Antibody Substitutions at the Surface of a Plasmid Stabilization Protein

The target is a plasmid stabilization protein from Methanocorpusculaceae, and the sequence shown may be one domain of it.

Target: MFELFLHPKADKALNDLSDDEYLQCSAALGLLAINPYPGSGGDKEKLKGYQNRYRIHIGRSYSAIYEIDKEKKEVNIVSFGTIGDIHKKY

Starting antibody Fv, heavy chain (HC) then light chain (LC): VH: DVQLQESGPGLVKPSQSLSLTCTVTGYFNLSLATYNWIRQFPGNKLEWMGYINKKGIKIYNPSLKSRISITRDTSKNQFFLQLNSVTTEDTATYYCAISPNFISYWGQGTLVTVSA VL: DIVLTQSPTIMSVSPGEKVTLTCSASSSVDSDYFYWYQQKPGSSPKVWIYSTSYLASGVPARFSGSGSGTSYSLTISSMEAEDAASYFCLQEGLYSDTFGGGTKLELK

This is the structural model for those sequences.
Amino acid sequence: MFELFLHPKADKALNDLSDDEYLQCSAALGLLAINPYPGSGGDKEKLKGYQNRYRIHIGRSYSAIYEIDKEKKEVNIVSFGTIGDIHKKY
Amino acid sequence: DVQLQESGPGLVKPSQSLSLTCTVTGYFNLSLATYNWIRQFPGNKLEWMGYINKKGIKIYNPSLKSRISITRDTSKNQFFLQLNSVTTEDTATYYCAISPNFISYWGQGTLVTVSA
Amino acid sequence: DIVLTQSPTIMSVSPGEKVTLTCSASSSVDSDYFYWYQQKPGSSPKVWIYSTSYLASGVPARFSGSGSGTSYSLTISSMEAEDAASYFCLQEGLYSDTFGGGTKLELK
């Protein structure tokens, strides 16, 4: 099982959500501790041009960018926001 | 390692309030953690009572919602349970627990008896 | 409100036999948020299986978990004396968590 870390900007973006959206997004991000790798579900994808950077879609509205450190068993969530906003930043 | 210890009175009279403290020791930096209270009745049934998360959102078991309060001291590694208007049916072992993404860290438990 | 039902309440099993513990939900639950806990007398519960099928750290490989929707199971391929304990299922919802009533597994 992986440890999850949130960059301060990602943490702030989560805290700015409504309580219901926060609960949904935090539950979905929590599953990265169990399996952060892409599979047949299509919600996670490795980002082209990066060795260890990934994106997860959460529902229809949100996504996060994260990095996996396999040796330390860590997931660093480097950004979070609406799908449009994350795409622009990326 | 994260360690949890429950503290508070072991005996409470009916109609009074039950108040417990959970003290957390060890470093714990998971941003998504929830801070839970769970009780186990005589006969071994477990009941999740509720949690508070790091944002301060409080989620309570609907069966307890009118009587329960969970709070957290963000400057201390402590969180608290208050259960109002107790009856003998509230006699149980009370656990505090931390969920980094699912309930993983448990205290030792403290028996609280509600008796006249 | 989701009710988790575990039957039987007590199960006695001989060493080396296959054990299957079941947990039925009153409505469909998300298998990603379904868990099993083991508890021995005098101890707090320990997470045993998380997200239906993942073994917690230190859990012997003879344990496995499966299920979806309303039907979940924990299996021990070959019963050992140290496996005698109470086992509880748990589902996590956004607004409430629910434990099953537990099955006490005894060595015959």

Every structure and every outcome described here was computed, not measured in a binding experiment. Residues are numbered sequentially along each chain.

1. The first variant carried two substitutions in CDR-H2: isoleucine in place of HC Asn53 and leucine in place of HC Lys55. Asn53 had made only slight contact with target Tyr22 and Leu23. Lys55 had done much more, forming a salt bridge with target Asp19, hydrogen bonds from its side chain to the backbone of Asn15 and Leu17, and packing contacts with Asn15 and Tyr22. The pair was predicted to be strongly harmful, and the starting design remained the running best. Neither new side chain could be placed reliably in the model. A likely reason is that leucine has no charge with which to answer Asp19, though the two substitutions were not separated.

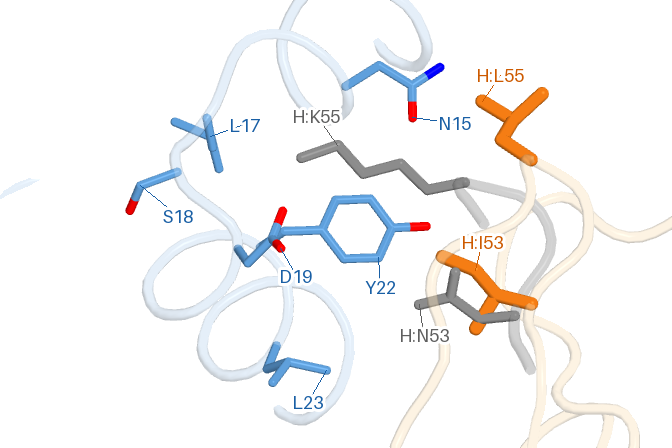
Leucine in place of HC Lys55 and isoleucine in place of HC Asn53, laid onto the earlier design's pose near target Asn15, Leu17, Ser18, Asp19, Tyr22 and Leu23; the old side chains are gray, the new ones orange and the target's residues blue. These views use one predicted model apiece and draw its polar contacts as dashes; only those that persist from model to model count as bonds in the text.

2. The same two CDR-H2 positions were changed again, with methionine in place of HC Asn53 and tryptophan in place of HC Lys55. The contacts at stake were those just described: a marginal touch from Asn53, and the salt bridge, hydrogen bonds and packing of Lys55. The modelled interaction became much weaker, and the running best stood. The model offered no dependable position for either new residue. Tryptophan is large and aromatic but uncharged, so it probably could not replace the lysine's pairing with target Asp19.

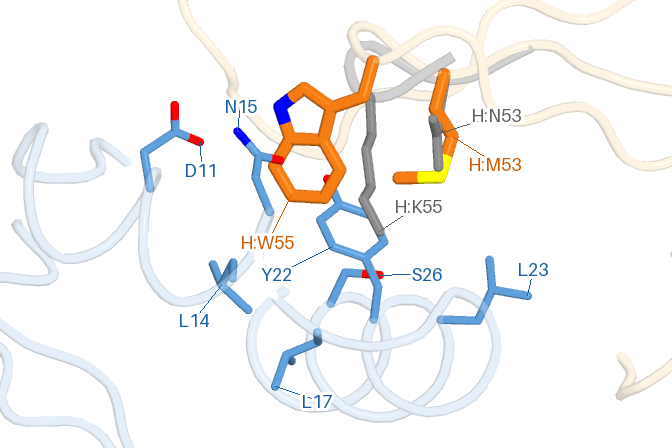
Tryptophan in place of HC Lys55 and methionine in place of HC Asn53, laid onto the earlier design's pose near target Asp11, Leu14, Asn15, Leu17, Tyr22, Leu23 and Ser26.

3. Two light-chain tyrosines were replaced in this variant, with leucine in place of LC Tyr33 in CDR-L1 and leucine in place of LC Tyr54 in CDR-L2. Tyr33 had packed against target Ala27 and Leu31, and its side chain had hydrogen-bonded to the backbone of Ala27. Tyr54 had rested on target Ile34. The double substitution was predicted to impair binding severely, so neither change was kept. The new leucines had no reliable modelled contacts. Leucine is nonpolar but lacks an aromatic ring, and losing two rings may have cost useful contact surface.

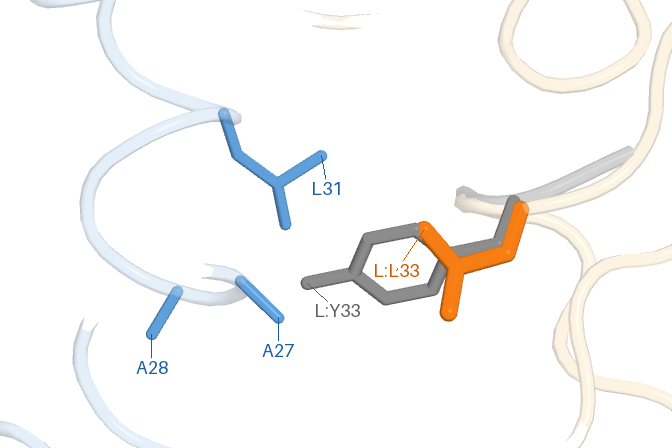
Leucine in place of LC Tyr33, laid onto the earlier design's pose near target Ala27, Ala28 and Leu31.

4. Here tryptophan was put in place of HC Tyr35 in CDR-H1, and phenylalanine in place of LC Tyr33 in CDR-L1. HC Tyr35 had held no steady contact with the target. LC Tyr33 had contributed its packing on target Ala27 and Leu31 and its hydrogen bond to the backbone of Ala27. Predicted affinity decreased by a wide margin, and the running best was unchanged. The arrangement around both new residues was too uncertain to interpret. The contacts therefore did not show which substitution was responsible, or whether the damage needed both.

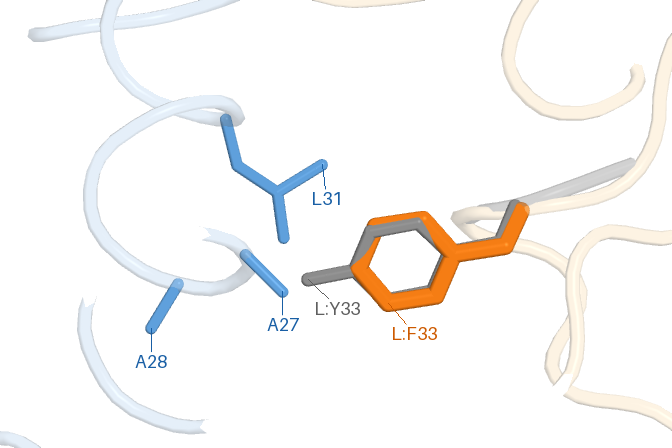
Phenylalanine in place of LC Tyr33, laid onto the earlier design's pose near target Ala27, Ala28 and Leu31.

5. This variant combined asparagine in place of HC Leu30 in CDR-H1 with aspartate in place of HC Lys55 in CDR-H2. Leu30 had only grazed target Glu3 and Leu4, whereas Lys55 had supplied the salt bridge to target Asp19 along with its hydrogen bonds and packing. The combination was predicted to be very harmful and was dropped. No trustworthy contacts were modelled for either replacement. Aspartate carries the same negative charge as target Asp19, so repulsion probably took the place of attraction, although the change at position 30 may also have contributed.

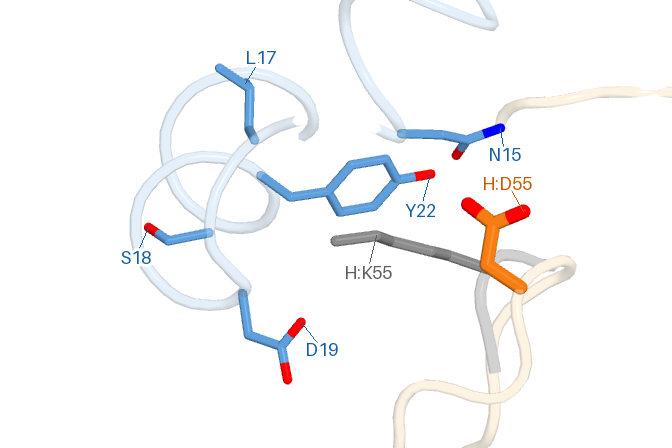
Aspartate in place of HC Lys55, laid onto the earlier design's pose near target Asn15, Leu17, Ser18, Asp19 and Tyr22.

6. Attention moved to the residues around target Ile34, with tyrosine in place of HC Phe102 in CDR-H3 and lysine in place of LC Tyr50, a framework residue next to CDR-L2. Phe102 had packed against target Met1 and Ile34, and Tyr50 had also lain against Ile34. The modelled interaction weakened greatly, leaving the running best as it was. The new side chains could not be positioned with confidence. A charged lysine is a poor match for nonpolar Ile34, which may explain part of the loss; the share due to tyrosine at position 102 is unknown.

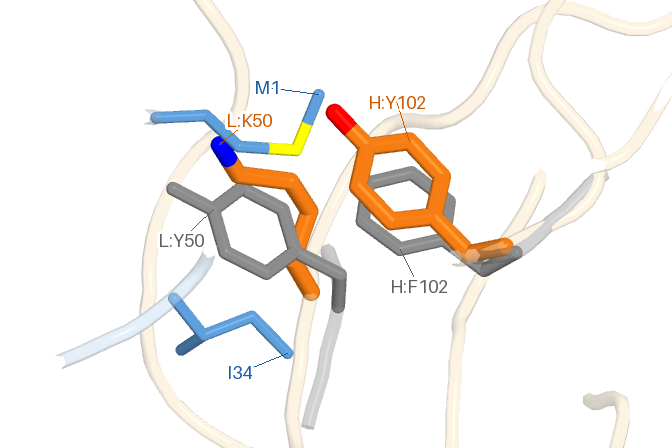
Tyrosine in place of HC Phe102 and lysine in place of LC Tyr50, laid onto the earlier design's pose near target Met1 and Ile34.

7. The next variant had alanine in place of HC Ile57 in CDR-H2 and phenylalanine in place of LC Asp32 in CDR-L1. Ile57 had packed against target Asp19, Tyr22 and Leu23, while Asp32 had lain against target Leu31. Binding was predicted to be impaired by a large amount, and both original residues were retained. Neither replacement had a dependable modelled position. Alanine offers much less nonpolar surface than isoleucine, a plausible source of some of the loss, but the phenylalanine was not tested apart from it.

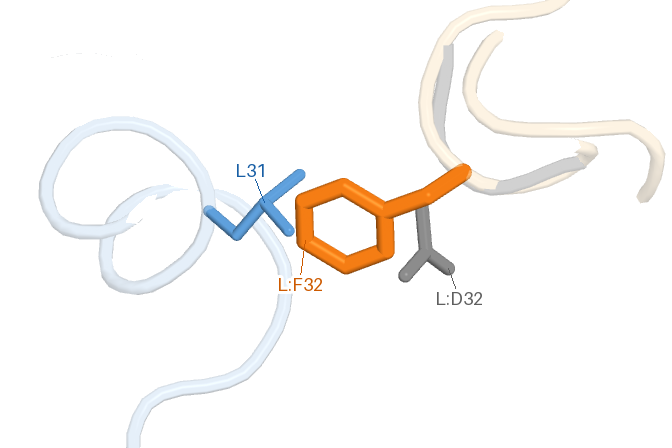
Phenylalanine in place of LC Asp32, laid onto the earlier design's pose near target Leu31.

8. HC Ile57 was changed once more, this time to tyrosine, together with phenylalanine in place of LC Tyr50. The isoleucine had covered target Asp19, Tyr22 and Leu23, and LC Tyr50 had packed on target Ile34. The result was a large predicted drop in affinity, and the running best did not change. In this case the new contacts could be read. HC Tyr57 still reached Asp19 and Leu23 but no longer packed on Tyr22, LC Phe50 stayed against Ile34, and HC Lys54 gained a salt bridge with target Asp11. Tyrosine's greater size may have suited the site less well, but the contacts did not account for so large a decline.

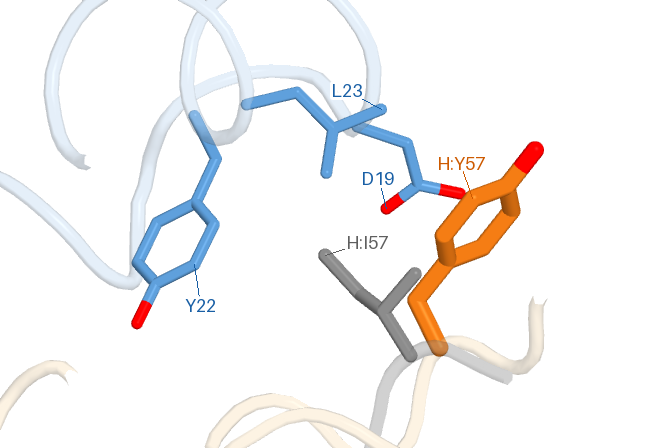
Tyrosine in place of HC Ile57, near target Asp19, Tyr22 and Leu23.

9. Two light-chain residues that both packed on target Ile34 were replaced together: tryptophan in place of LC Tyr50 and lysine in place of LC Tyr54. The pair was predicted to be severely harmful, so the two tyrosines stayed in the running best. The model did not settle on a credible placement for either new side chain. Lysine brings a positive charge to a nonpolar neighbor, which was probably unfavorable, while the effect of the bulkier tryptophan could not be told apart from it.

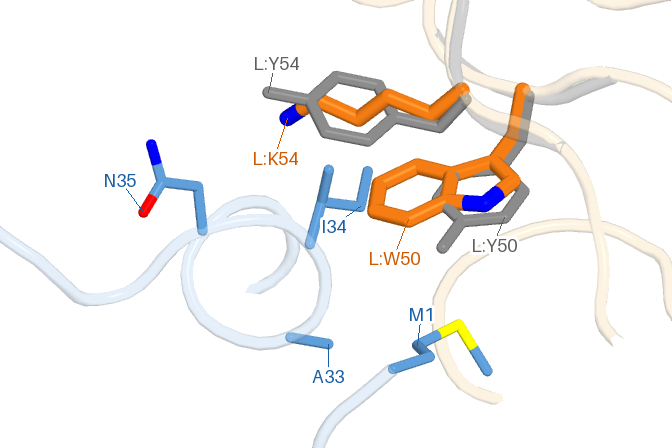
Tryptophan in place of LC Tyr50 and lysine in place of LC Tyr54, laid onto the earlier design's pose near target Met1, Ala33, Ile34 and Asn35.

10. This variant joined leucine in place of HC Asn53 in CDR-H2 to histidine in place of LC Tyr95 in CDR-L3. Asn53 had touched target Tyr22 and Leu23 only lightly. Tyr95 had formed a hydrogen bond with target Asp20 and packed on Leu23. Predicted affinity decreased, and the variant was set aside. HC Leu53 now packed on Tyr22, but LC His95 kept only faint contact with Asp20 and Leu23, and HC Ile57 lost its packing on Leu23. Histidine's smaller ring probably covered the surface less well than tyrosine, outweighing the new leucine contact.

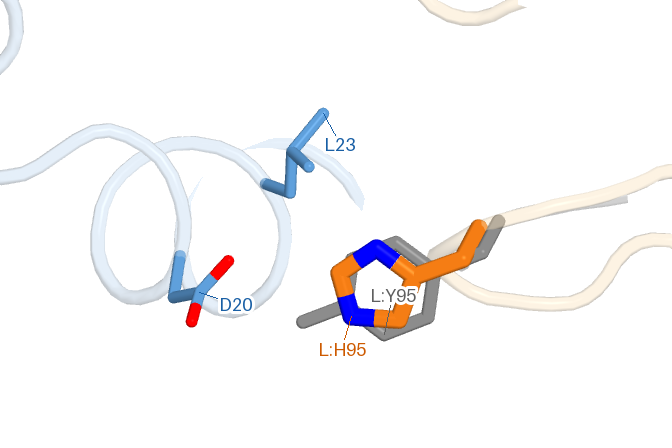
Histidine in place of LC Tyr95, near target Asp20 and Leu23.

11. Both substitutions here introduced isoleucine, one in place of HC Leu30 in CDR-H1 and the other in place of HC Tyr51 in CDR-H2. Leu30 had brushed target Glu3 and Leu4, and Tyr51 had made a similarly slight contact with target Leu23. Even so, the pair was predicted to be harmful to a large degree, and the running best was kept. Neither isoleucine was modelled with any certainty. The modest original contacts do not explain a loss of this size, and the two changes were not isolated.

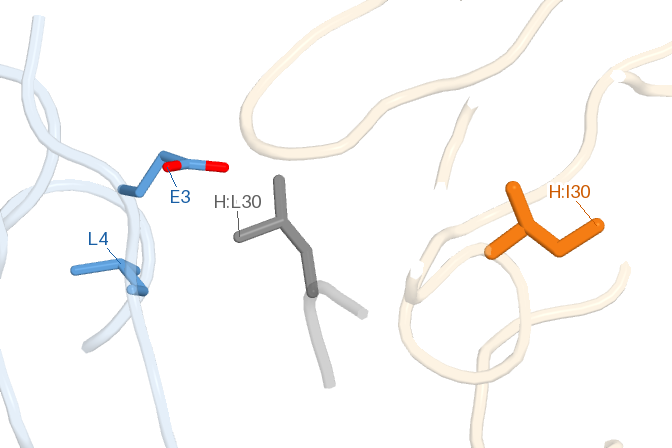
Isoleucine in place of HC Leu30, laid onto the earlier design's pose near target Glu3 and Leu4.

12. Tyrosine was introduced in place of HC Leu32 in CDR-H1, and tryptophan in place of LC Tyr95 in CDR-L3. Leu32 had packed among target Leu6, Ser26 and Leu29, and Tyr95 had held its hydrogen bond to target Asp20 and its packing on Leu23. The modelled interaction was much weaker, and the variant was not carried forward. No clear contacts emerged for the new residues. Tryptophan lacks the hydroxyl of tyrosine, so the polar link to Asp20 may have been lost, though the change at HC position 32 could have mattered as much.

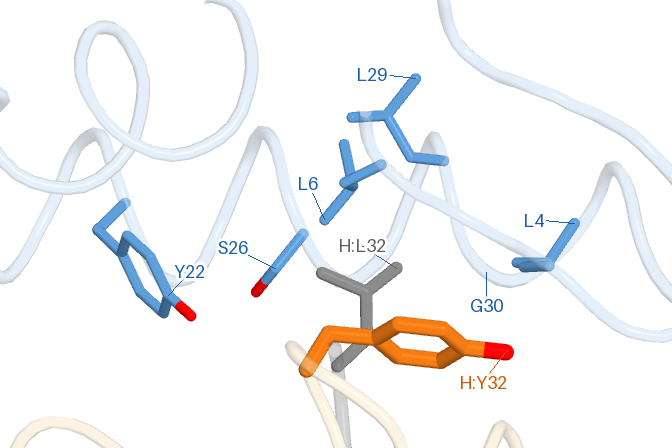
Tyrosine in place of HC Leu32, laid onto the earlier design's pose near target Leu4, Leu6, Tyr22, Ser26, Leu29 and Gly30.

13. Valine was placed at two positions, in place of HC Leu30 in CDR-H1 and in place of LC Glu92 in CDR-L3. Leu30 had made only slight contact with target Glu3 and Leu4, and Glu92 had no steady target contact. The combination was predicted to improve binding, and it became the running best. Neither valine itself held the target steadily. Instead, HC Tyr27 gained a hydrogen bond to target Glu3, and HC Asn29 packed on Glu3 and hydrogen-bonded through its side chain to the backbone of Leu4. These added polar contacts probably helped, but the credit could not be divided between the two substitutions.

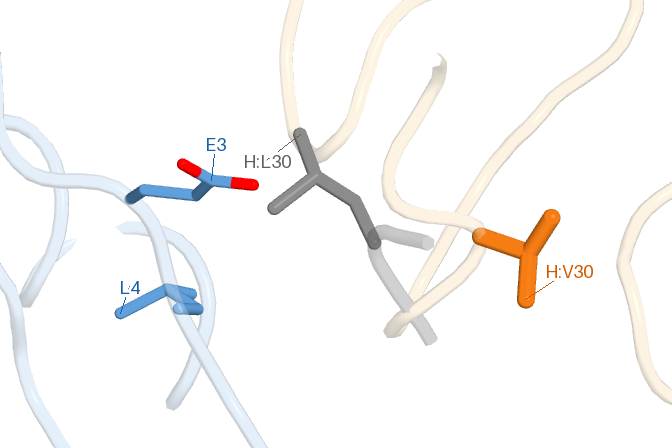
Valine in place of HC Leu30, near target Glu3 and Leu4.

14. Starting from that new running best, alanine was put in place of HC Tyr27 in CDR-H1 and isoleucine in place of HC Tyr51 in CDR-H2. Tyr27 had been hydrogen-bonded to target Glu3, and Tyr51 had touched target Leu23 lightly. The pair was predicted to impair binding, so the running best was retained. Neither new residue had a steady contact. HC Asn29 also lost its packing on Glu3 and its hydrogen bond to the backbone of Leu4, while HC Ser31 gained packing on target Leu6. Alanine has no hydroxyl to bond with Glu3, which probably accounts for part of the decline.

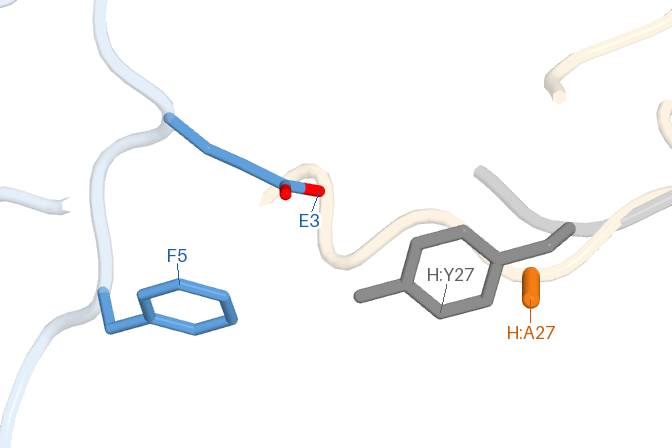
Alanine in place of HC Tyr27, near target Glu3 and Phe5.

15. The next variant placed alanine in place of HC Asn101 in CDR-H3 and asparagine in place of LC Asp30 in CDR-L1. In the running best, the Asn101 side chain had hydrogen-bonded to the backbone of target Gly30 and packed on the same residue. Asp30 had no steady target contact. Predicted affinity increased, and this variant became the running best. HC Ala101 still packed on Gly30 without the hydrogen bond, and LC Asn30 remained free of steady contact. The contacts do not explain the gain. Removing a negative charge from LC may have suited a target surface rich in acidic residues, but the two effects were not separated.

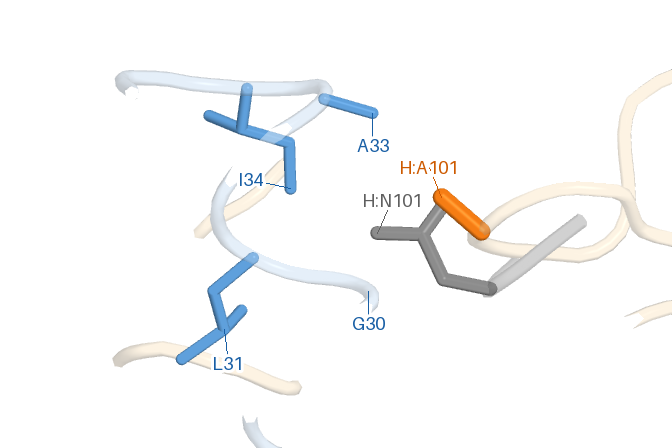
Alanine in place of HC Asn101, near target Gly30, Leu31, Ala33 and Ile34.

16. Tryptophan in place of HC Tyr35 in CDR-H1 was tried again, now with asparagine in place of LC Asp32 in CDR-L1. Tyr35 had no steady target contact, and Asp32 packed on target Leu31. The pair was predicted to be harmless, with no clear change in either direction, and the running best was left in place. LC Asn32 kept the packing on Leu31, HC Trp35 made no steady contact, and HC Ala101 lost its packing on target Gly30. Asparagine is close to aspartate in size, which probably let it fill the same role beside Leu31.

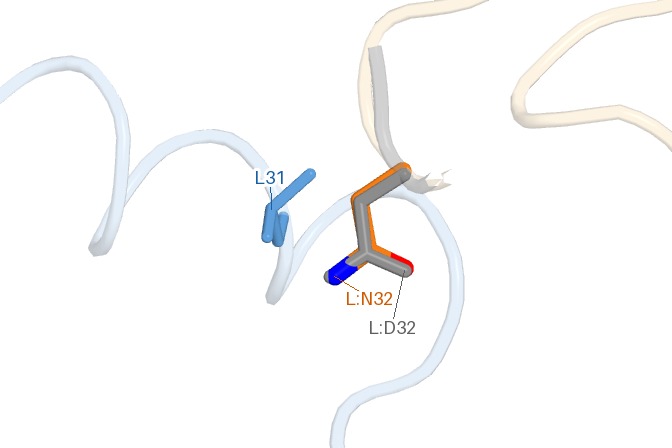
Asparagine in place of LC Asp32, near target Leu31.

17. This variant paired isoleucine in place of HC Phe28 in CDR-H1 with lysine in place of HC Pro100 in CDR-H3. Phe28 had no steady target contact, and Pro100 had only skimmed target Met1. The modelled interaction became weaker, and neither substitution was adopted. HC Lys100 did form a salt bridge with target Glu3, as opposite charges would allow. At the same time, however, HC Tyr27 lost both its hydrogen bond to Glu3 and its packing there. The new ionic contact apparently did not make up for that loss, although the change at position 28 may have played a part.

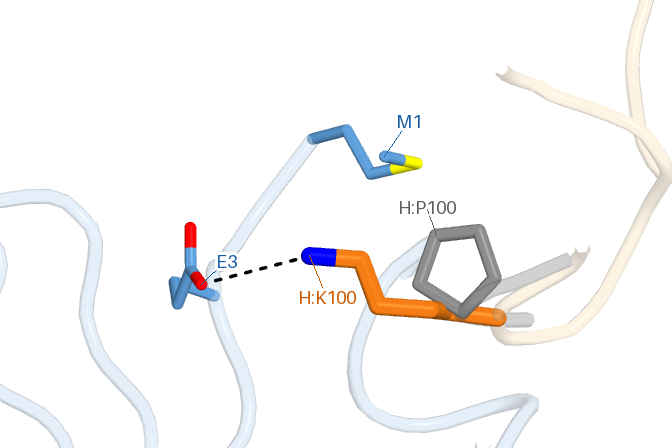
Lysine in place of HC Pro100, near target Met1 and Glu3.

18. Threonine was placed in place of HC Ile103 in CDR-H3, and phenylalanine was tried again in place of LC Tyr33 in CDR-L1. Ile103 had no steady target contact. Tyr33 packed on target Ala27 and Leu31 and hydrogen-bonded to the backbone of Ala27. Predicted affinity stayed about the same, so the running best was not replaced. LC Phe33 kept the packing but not the hydrogen bond, HC Thr103 made slight contact with target Met1, and LC Tyr50 gained packing on Met1. The retained aromatic ring probably preserved most of what position 33 contributed. The same phenylalanine had accompanied a large loss earlier, but with a different partner and in a different background.

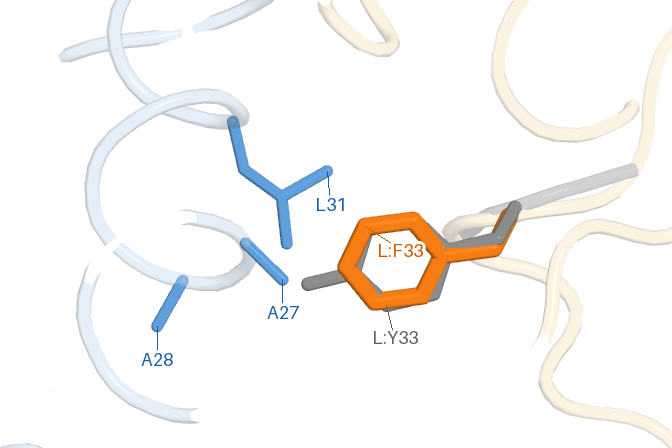
Phenylalanine in place of LC Tyr33, near target Ala27, Ala28 and Leu31.

The overall best was therefore the variant from the fifteenth trial. It differed from the starting design by valine in place of HC Leu30, alanine in place of HC Asn101, asparagine in place of LC Asp30 and valine in place of LC Glu92. Its predicted affinity was far higher than that of the starting design, and its interface was modelled with confidence.

Final antibody Fv, HC then LC: VH: DVQLQESGPGLVKPSQSLSLTCTVTGYFNVSLATYNWIRQFPGNKLEWMGYINKKGIKIYNPSLKSRISITRDTSKNQFFLQLNSVTTEDTATYYCAISPAFISYWGQGTLVTVSA VL: DIVLTQSPTIMSVSPGEKVTLTCSASSSVNSDYFYWYQQKPGSSPKVWIYSTSYLASGVPARFSGSGSGTSYSLTISSMEAEDAASYFCLQVGLYSDTFGGGTKLELK

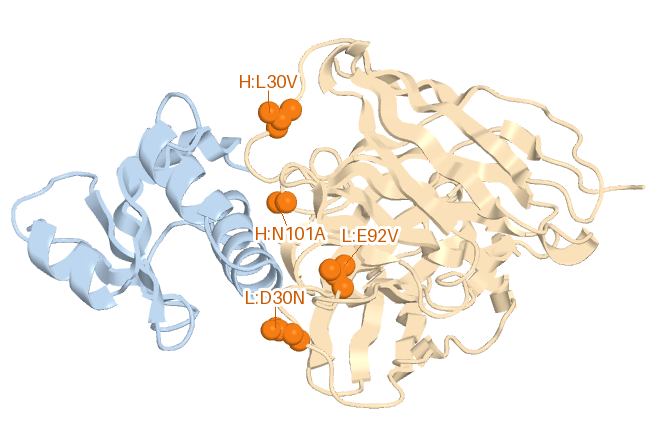
The whole final complex, with the target in pale blue, the binder in pale orange and the side chains that differ from the start shown as orange spheres.

What this target wants from a binder, as far as the predictions go, is positive charge and hydrogen-bonding groups for its acidic residues, and well-fitted nonpolar or aromatic side chains for the surfaces between them. At HC position 55 they favor lysine, which meets target Asp19; leucine, tryptophan and aspartate all accompanied large losses, though always beside a second substitution. HC Lys54 adds a salt bridge with Asp11 in the final model. Near target Glu3 and Leu4, HC Tyr27 and Asn29 supply polar contacts that appear worth keeping, and a new salt bridge to Glu3 did not compensate when those of Tyr27 were lost.

For the nonpolar surface, the predictions favor isoleucine at HC 57, leucine at HC 32 and phenylalanine at HC 102. They also favor tyrosine at LC 50 and LC 54, beside target Ile34, and at LC 95, which both bonds to Asp20 and packs on Leu23. Every alternative tried at these six positions came with a predicted loss, but always in a pair, so the evidence for each is suggestive. LC 33 seems to need an aromatic ring more than a hydroxyl, at least in the final background. LC 32 accepted either aspartate or asparagine, whereas phenylalanine there was part of a poor pair.

The things to avoid are negative charge facing Asp19, lysine against Ile34, and trimming or enlarging side chains that already fit. Small residues, valine at HC 30 and alanine at HC 101, belonged to the two improving pairs. Both pairs also removed a negative charge from LC, at positions 92 and 30, without creating a steady contact there. That shared feature is worth testing one substitution at a time.